Minibinder variants against ribosomal protein bL21

The target is the bacterial large ribosomal subunit protein bL21.

Target sequence: MTQIAIVKTGGKQYKVKVGDKIKVEKLASEVGKTVMLDTLLIADGQTADLELGKPSLGEKVTAKILAQDKADKIKVIKYKNKTRYKRTIGHRQPFTQLEITKIA

Starting minibinder: DAELRAMGADLAETIPLVREVAGDVTRMLGRMYRRKVRSGELTPAEARREFDRLVRRMIRKIAPWRREEVGEFLALAAQ

Co-folded model of the target and the binder:
């Protein structure tokens, strides 16, 4: 477990190692399935070698879908002139939890 | 022009992550060379030289991305 990667999914980027669990924008695949993630960088922690994408190395990182779920509700409360500006909206963003299983 | 700004924002997010990766790799190398000194495989001086060599090589490879990376990426995207 000496490699580190930067992956991109859902318009966001993540620093990952094998065994990491990350929450990403919802993906369509079922729990238990694997997916490949667009990879921007791979680094080796023993040799200090880096592979940099220009801008991408392709799909070099494998992950397993652990869960399909929704985030906790986000409270949006703003104060303007001592009044609540907006009521709480029950917004729960869908997300997919992934486990990184392989880099390269 | 909006496309260039979107690409610039992506690069701004990526650059901090590259620095984090470089930091992580540096810490991994430090642990590795400390183990080699403890085991007698290397002297402290040898381990310091090898550690510095690998860290400098890594930093040189990412140097264009560290200081003016946004400008260089934007120039390439404008082609």
């Amino acid at each position: 477990m000496t490699q580190i990667a930067i992956v991109k999914t859902g318009g966001k980027q993540y620093k990952v190692k094998v065994g990491d669990k990350i929450k990403v924008e919802k993906l369509a695949s079922e729990v238990g399935k694997t997916v490949m993630l667009d990879t921007l960088l791979i680094a080796d922690g023993q040799t200090a070698d880096l592979e940099l994408g220009k801008p991408s190395l392709g799909e070099k990182v494998t992950a397993k879908i652990l869960a399909q779920d929704k985030a906790d509700k986000i409270k949006v409360i703003k104060y303007k002139n001592k009044t609540r500006y907006k009521r709480t909206i029950g917004h729960r963003q869908p997300f997919t939890q992934l486990e990184i299983t392989k880099i390269a | 022009d909006a496309e260039l700004r979107a690409m610039g924002a992506d690069l701004a997010e990526t650059i901090p992550l590259v620095r984090e990766v470089a930091g992580d790799v540096t810490r991994m190398l430090g642990r590795m060379y400390r183990r080699k000194v403890r085991s007698g495989e290397l002297t402290p001086a040898e381990a310091r030289r090898e550690f510095d060599r690998l860290v400098r090589r890594m930093i040189r490879k990412i140097a264009p991305w560290r200081r003016e990376e946004v400008g260089e990426f934007l120039a390439l995207a404008a082609q």

All structures are computer models, and effects on binding are predicted from them, not measured.

Round 1 changes binder Leu17 to Lys and Leu29 to Met in the first helix, and Leu54 to Glu in the second. The variant scores far below the starting design. Lys17 still lies against target Ile6 and Gln13 and reaches Tyr14, while position 29 shifts from target Gln46 to Ala48. Placing charges beside nonpolar target residues, Lys17 by Ile6 and Glu54 near Ala48, may be costly, though the effects cannot be separated. The starting design remains the current lead.

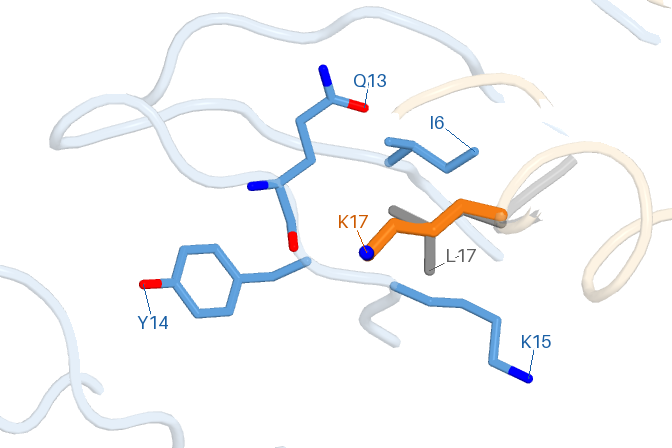
Binder Leu17 to Lys, with the old side chain in gray, the new one in orange and target Ile6, Gln13, Tyr14 and Lys15 in blue. These views use one predicted model apiece and draw its polar contacts as dashes; the text goes by what most predictions agree on, which may be fewer bonds.

Round 2 changes Lys61 to Phe in the binder's second helix. The predicted effect is neutral. Lysine touches target Leu50 and hydrogen-bonds to its backbone, whereas the ring gives up that bond and rests against Leu50 and Leu52. Nonpolar contact may offset the lost bond, and Lys61 stays.

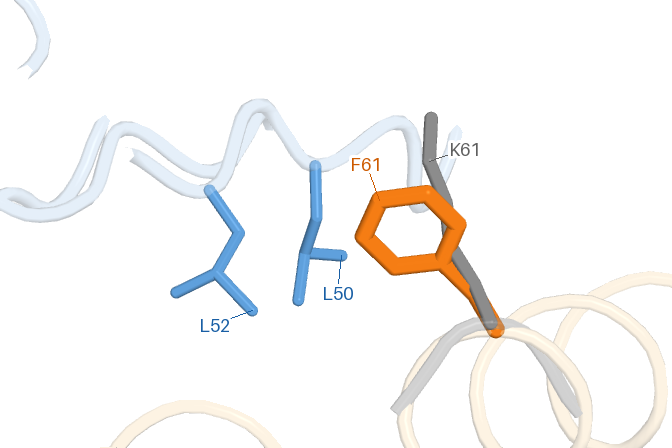
Binder Lys61 to Phe beside target Leu50 and Leu52.

Round 3 changes binder Leu17 to Phe, Leu54 to Tyr and Met58 to Arg. The set is predicted to impair binding severely and is dropped. The variant cannot be placed reliably on the target, so its contacts are unknown. In the current lead, Leu17 meets target Ile6 and Gln13, and Met58 meets target Ala48 and Leu50. Added rings and a charge plausibly fit this largely nonpolar surface poorly.

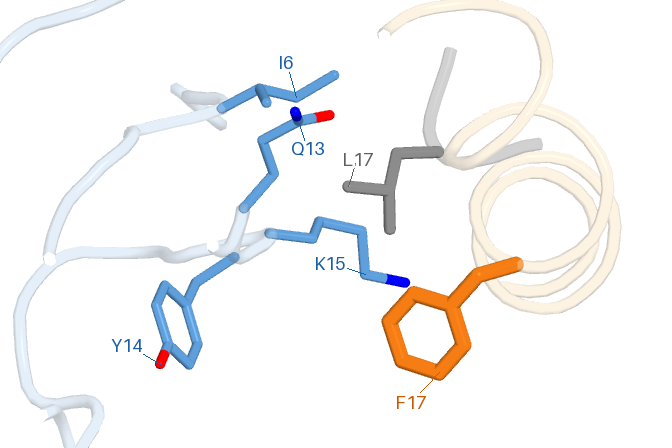
Binder Leu17 to Phe, laid onto the earlier design's pose, with target Ile6, Gln13, Tyr14 and Lys15.

Round 4 changes binder Glu13 to Gln, Glu20 to Ser and Ile59 to Tyr. This variant outperforms the current lead in silico and replaces it. Binder Gln13 keeps the hydrogen bond to the backbone of target Gln13, and Ser20 turns a salt bridge with target Lys15 into a hydrogen bond. Position 59, in the second helix, has no stable contact before or after, and binder Trp65 leaves target Leu52. These contacts do not readily explain the gain.

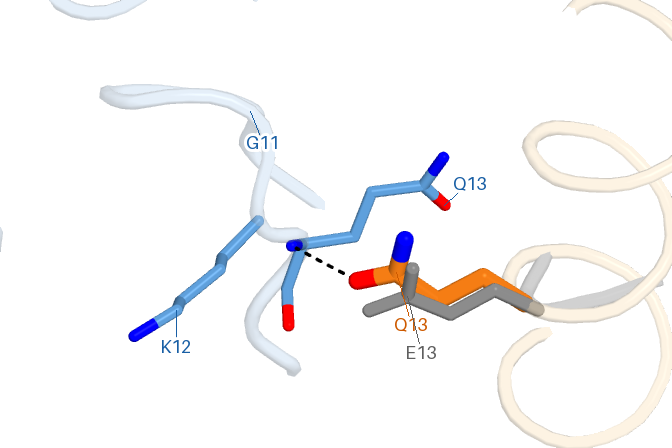
Binder Glu13 to Gln near target Gly11, Lys12 and Gln13.

Round 5 changes binder Leu17 to Tyr, Leu29 to Met and Ile62 to Val. The modelled interface deteriorates sharply, and the current lead stands. Tyr17 adds contact with target Lys15 and a hydrogen bond to the backbone of target Gln13, but binder Gln13 loses its hold on that same residue, perhaps displaced by the ring. Position 29 again moves from target Gln46 to Ala48, and the shorter Val62 no longer reaches target Leu52.

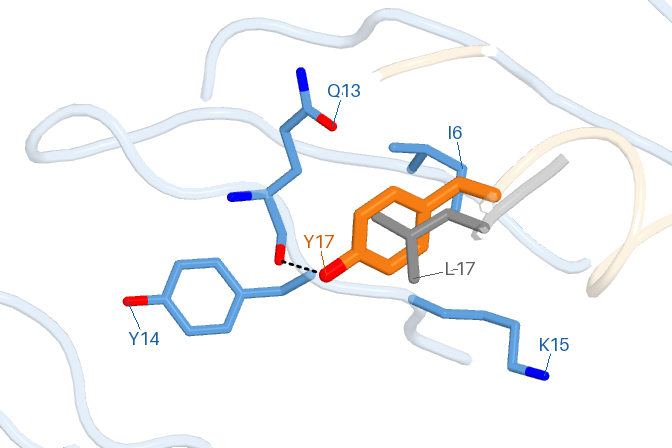
Binder Leu17 to Tyr with target Ile6, Gln13, Tyr14 and Lys15.

Round 6 changes binder Leu17 to Asp, Val25 to Gln and Leu54 to Tyr. The predicted effect is strongly negative, and none is kept. No dependable pose emerges, leaving only the old contacts to reason from. Aspartate would put a charge beside target Ile6, and glutamine may be too long and polar for the spot where Val25 meets target Gly45 and Ala48.

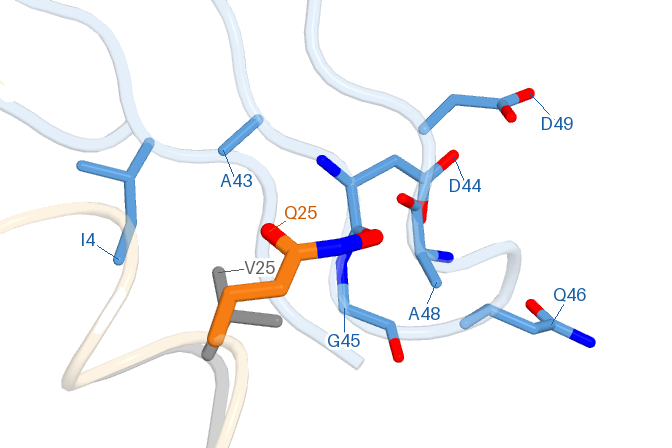
Binder Val25 to Gln with target Ile4 and nearby residues including Gly45, Gln46 and Ala48.

Round 7 changes binder Asp1 to Ser, Gln13 to Glu and Pro16 to Arg. Together they are predicted to improve binding, and the variant becomes the current lead. Positions 1 and 16 make no lasting target contact, and Glu13 touches target Gln13 without the backbone hydrogen bond. Elsewhere, binder Asp10 gains a hydrogen bond to target Gln13, and Trp65 returns to target Leu52. Proline disrupts helical hydrogen bonding, so its removal may steady the first helix, although that substitution is not tested alone.

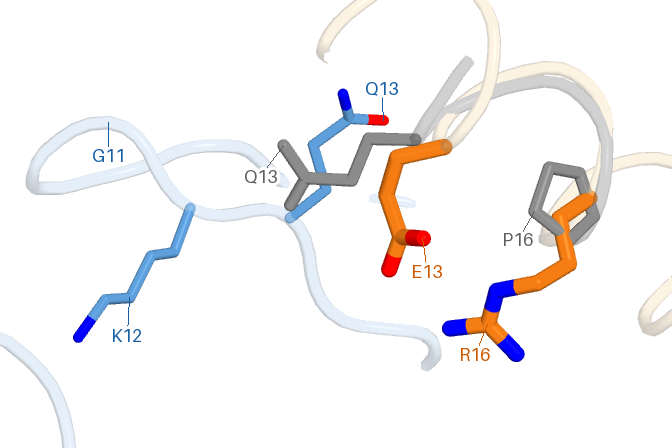
Binder Gln13 to Glu and Pro16 to Arg, with target Gly11, Lys12 and Gln13.

Round 8 changes Asp10 to Asn, Thr14 to Val and Asp24 to Pro along the binder's first helix. The result scores far below the current lead and is set aside. Position 10 loses its salt bridge with target Lys8, positions 10 and 14 let go of target Gln13, and Pro24 only grazes target Ile4 and Lys15, with no salt bridge. Both the lost polar contacts and a proline within the helix are likely contributors.

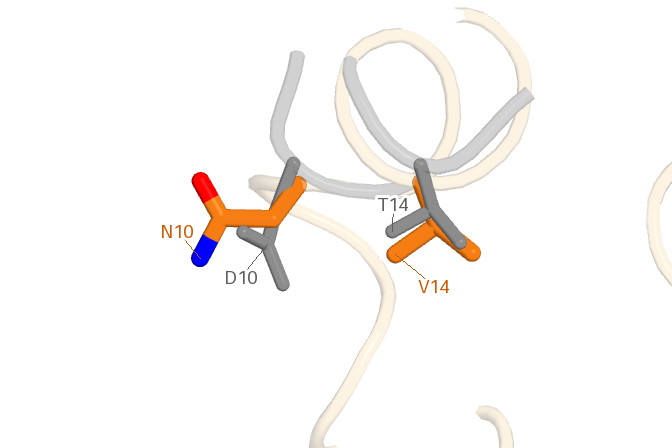
Binder Asp10 to Asn and Thr14 to Val, with the old binder laid onto the new pose and no target residue near enough to draw.

Round 9 changes binder Leu29 to His, Leu54 to Tyr and Lys61 to Phe. The variant underperforms by a wide margin in silico and is discarded. His29 adds hydrogen bonds to the backbone of target Gly45 and Gln46, and Tyr54 settles against target Ala48. However, Phe61 lacks the bond to target Leu50, and binder Asp24 and Met32 part from target Ile4 and Gln46, respectively. Since Phe61 alone is neutral in round 2, suspicion falls on the rings at 29 and 54, which may crowd this target loop.

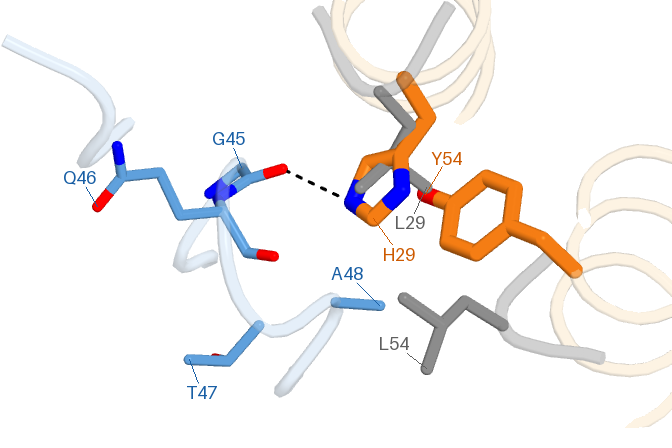
Binder Leu29 to His and Leu54 to Tyr around target Gly45, Gln46, Thr47 and Ala48.

Round 10 changes binder Val18 to Met, Val21 to Ile and Met28 to Thr. The predicted effect is negative, so the current lead stays. Met18 retains target Leu41, and Ile21 retains target Ile4, Ile6, Lys15 and Leu41, but Thr28 keeps target Gly45 while losing Thr2 and Ile4. Binder Asp24 and Trp65 also slip off target Ile4 and Leu52, respectively. The larger residues at 18 and 21 find no new partners and may hold the helix away.

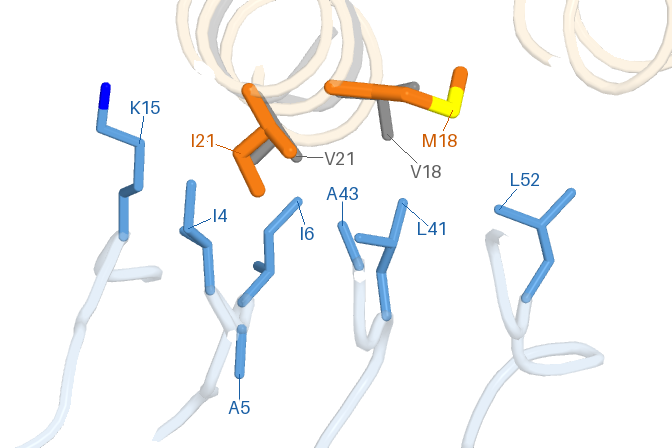
Binder Val21 to Ile and Val18 to Met among target residues including Ile4, Ile6, Lys15, Leu41 and Leu52.

Round 11 changes binder Lys61 to Arg. It scores about level with the current lead and is not adopted. Arginine preserves the hydrogen bond to the backbone of target Leu50 but no longer lies against that residue, and binder Val21 loses target Leu41. Taken with round 2, this suggests that position 61 is tolerant.

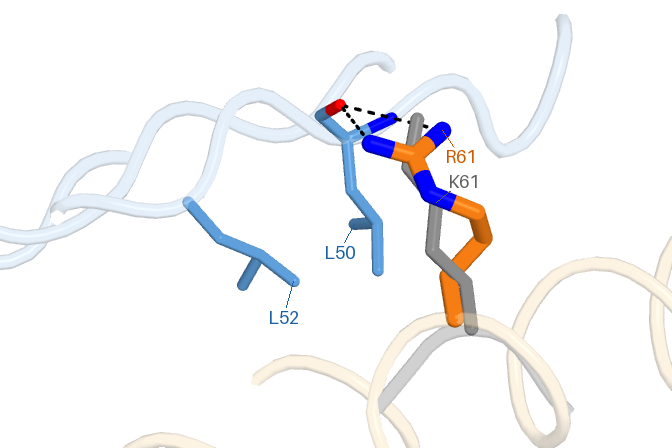
Binder Lys61 to Arg beside target Leu50 and Leu52.

Round 12 changes binder Glu13 to Asn. The modelled interface improves, and this variant takes over as the current lead. Where glutamate only touches target Gln13, asparagine also hydrogen-bonds to it. Farther away, binder Val18 gains contact with target Leu52, and binder Glu68 forms a salt bridge with target Lys54. The gain belongs to this one substitution, possibly because a short neutral amide pairs well with the target glutamine and lets the binder settle.

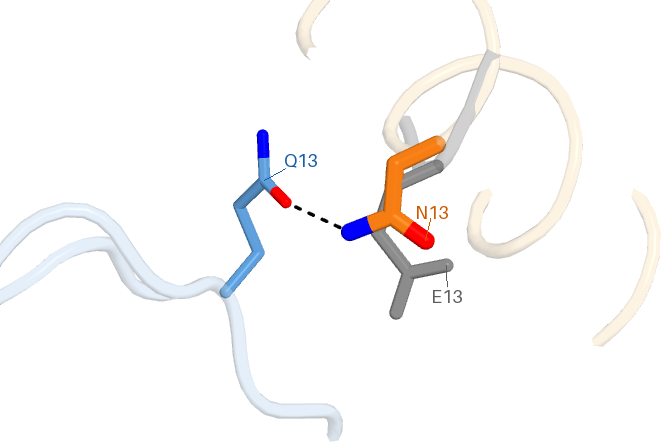
Binder Glu13 to Asn next to target Gln13.

Round 13 changes binder Asn13 to Met, Met28 to Gln and Glu69 to Asp. The combination is predicted to impair binding and is not kept. Met13 touches target Gln13 without the hydrogen bond, Gln28 loses target Thr2, and Asp69 gives up a faint contact around target Lys54. Binder Val18, Ile62 and Trp65 also lose interactions with target Leu52, Leu50 and Gly53, respectively. Given round 12, removing Asn13 is a plausible part of the cost.

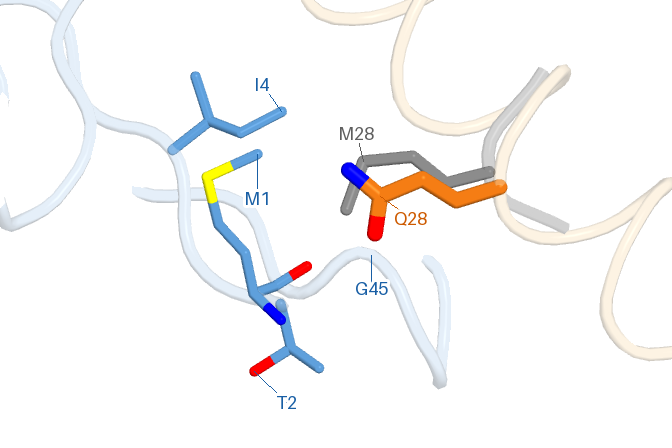
Binder Met28 to Gln with target Met1, Thr2, Ile4 and Gly45.

Round 14 changes binder Thr14 to His, Leu54 to Gln and Glu68 to Gln. Predicted binding is essentially unchanged, and the current lead holds. His14 bonds to target Gln13 through its own backbone and reaches target Leu40, while Gln54 turns a glancing contact into a hydrogen bond with the backbone of target Thr47. These gains may balance the losses, which include the salt bridge to target Lys54 and the hydrogen bond from binder Asn13.

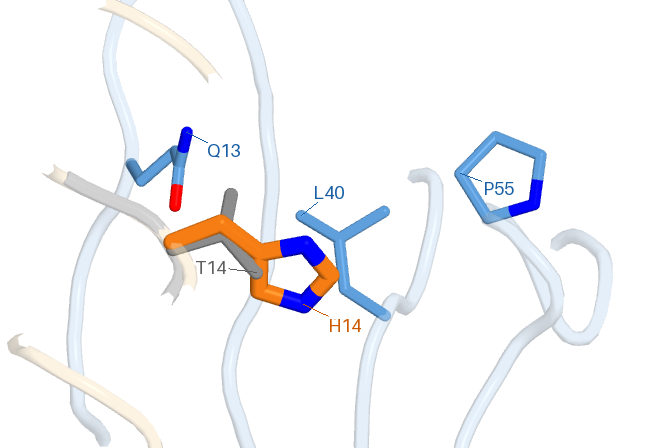
Binder Thr14 to His with target Gln13, Leu40 and Pro55.

Round 15 changes binder Asn13 to Thr, Asp24 to Asn and Leu54 to Phe. The variant scores far below the current lead and is dropped. Thr13 and its neighbour Thr14 both lack hydrogen bonds to target Gln13, and Asn24 reduces the salt bridge with target Lys15 to a hydrogen bond. Phe54, like leucine, only brushes target Thr47 and Ala48. Poorer polar anchoring may explain the drop, though an aromatic residue at 54 again accompanies a large loss.

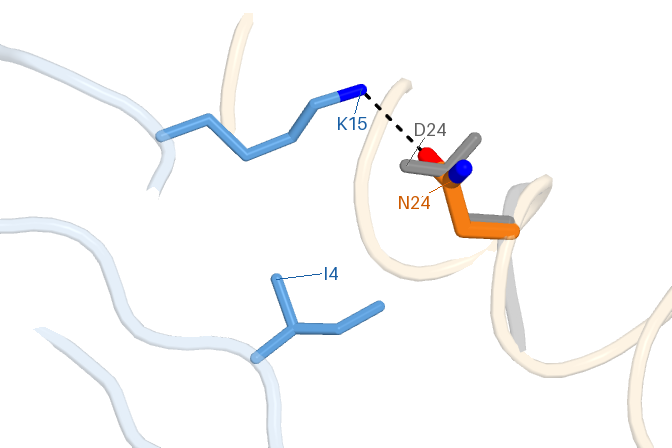
Binder Asp24 to Asn beside target Ile4 and Lys15.

Round 16 changes Glu68 to Lys in the binder's second helix. The predicted effect is negligible, and Glu68 stays. The salt bridge with target Lys54 disappears, and the new lysine finds no partner. Tolerance of a charge reversal suggests that this bridge contributes little, as is common for ion pairs exposed to water.

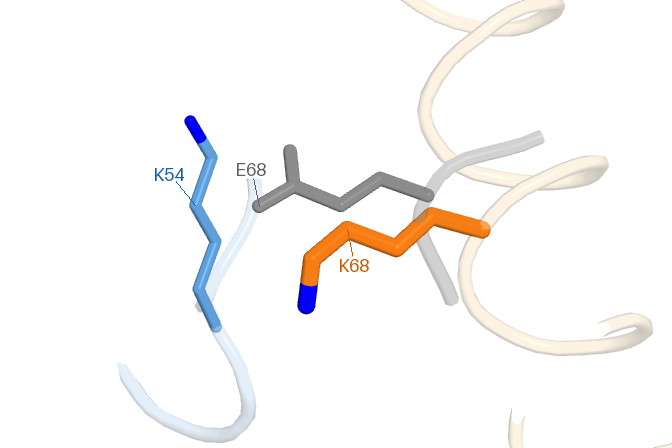
Binder Glu68 to Lys with target Lys54.

Round 17 changes binder Arg57 to Glu in the same helix. It performs on a par with the current lead in silico and is not carried forward. Arginine hydrogen-bonds to the backbone of target Thr47 and pairs with target Asp49, while glutamate makes no stable contact. These polar interactions also appear dispensable.

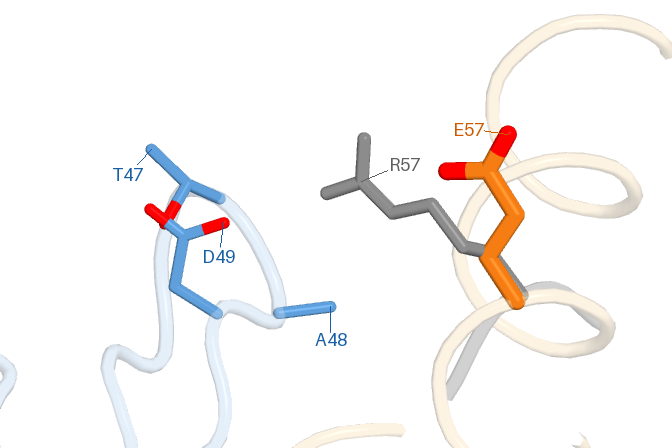
Binder Arg57 to Glu with target Thr47, Ala48 and Asp49.

Round 18 changes Met28 to Glu, Met32 to Asn and Ser39 to Arg in the binder's first helix. The variant scores about the same, leaving the current lead in place. Glu28 keeps target Gly45 but loses Thr2, Asn32 only skims the target loop where methionine met Gln46, and position 39 stays out of contact. Neither methionine seems essential, which cautions against blaming position 28 alone for rounds 10 and 13.

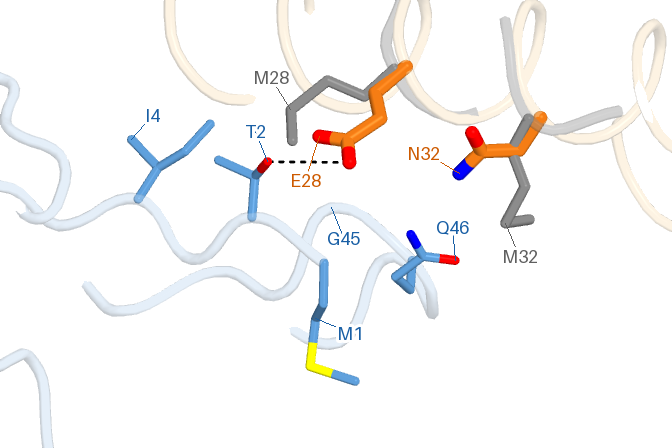
Binder Met28 to Glu and Met32 to Asn with target Met1, Thr2, Ile4, Gly45 and Gln46.

Round 19 changes binder Thr14 to Ser, Met28 to Arg and Trp65 to His. The modelled interface deteriorates greatly, and the set is rejected. Ser14 preserves the hydrogen bond to target Gln13, and Arg28 keeps target Thr2 but loses Gly45. His65 makes neither tryptophan's contact with target Leu52 nor its bond to the Gly53 backbone, and binder Val18 and Glu68 lose target Leu52 and Lys54, respectively. Release of this whole target segment may matter, but no substitution is isolated.

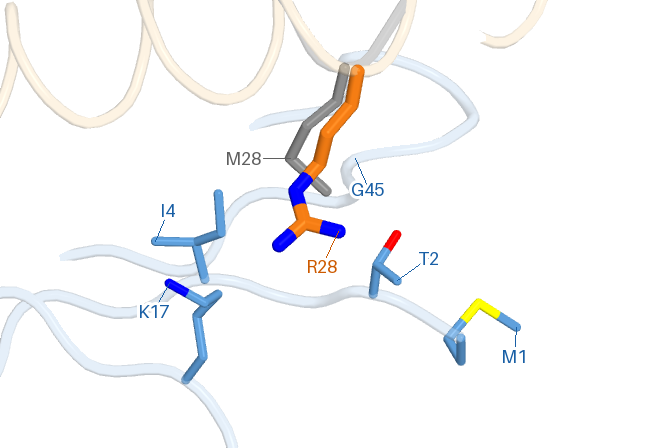
Binder Met28 to Arg with target Met1, Thr2, Ile4, Lys17 and Gly45.

The best design overall comes from round 12 and scores far above the start, with a confidently modelled interface. It carries Asp1 to Ser, Glu13 to Asn, Pro16 to Arg, Glu20 to Ser and Ile59 to Tyr.

Final minibinder: SAELRAMGADLANTIRLVRSVAGDVTRMLGRMYRRKVRSGELTPAEARREFDRLVRRMYRKIAPWRREEVGEFLALAAQ

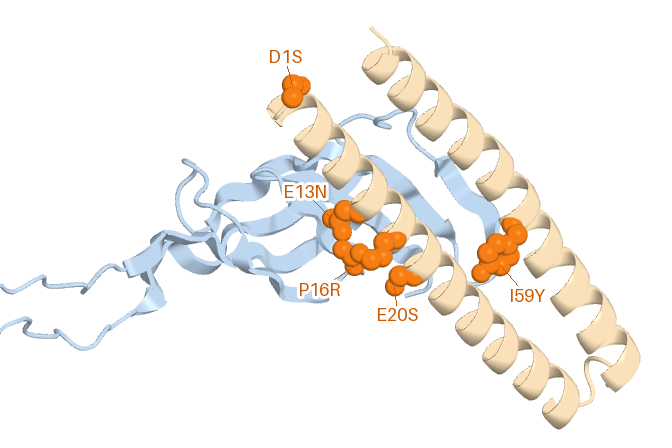
The final complex, with the target in pale blue, the binder in pale orange and side chains that differ from the start as orange spheres.

The predictions favor a proline-free first helix that lays modest aliphatic side chains on the target: Leu17 on target Ile6, Val18 on target Leu41 and Leu52, Val21 among target Ile4, Ile6 and Leu41, and Val25 against target Gly45 and Ala48. Polar residues flank this strip. Binder Asn13, hydrogen-bonded to target Gln13, has the most direct support. Grouped substitutions also point to aspartates at 10 and 24, facing target Lys8 and Lys15, and to a residue at 14 that maintains a hydrogen bond to target Gln13. From the second helix, the favored design covers target Leu50 and Leu52 with the hydrophobic Met58, Ile62 and Trp65.

Binder positions 57, 61 and 68 accept the single substitutions tried, so their polar contacts appear optional. The predictions disfavor variants with charged or aromatic residues at 17 or 54, replacements for Leu29 or Asp24, added bulk at 18 and 21, or histidine in place of Trp65. Each of those warnings rests on substitutions made in combination, so it marks a risk more than an isolated cause.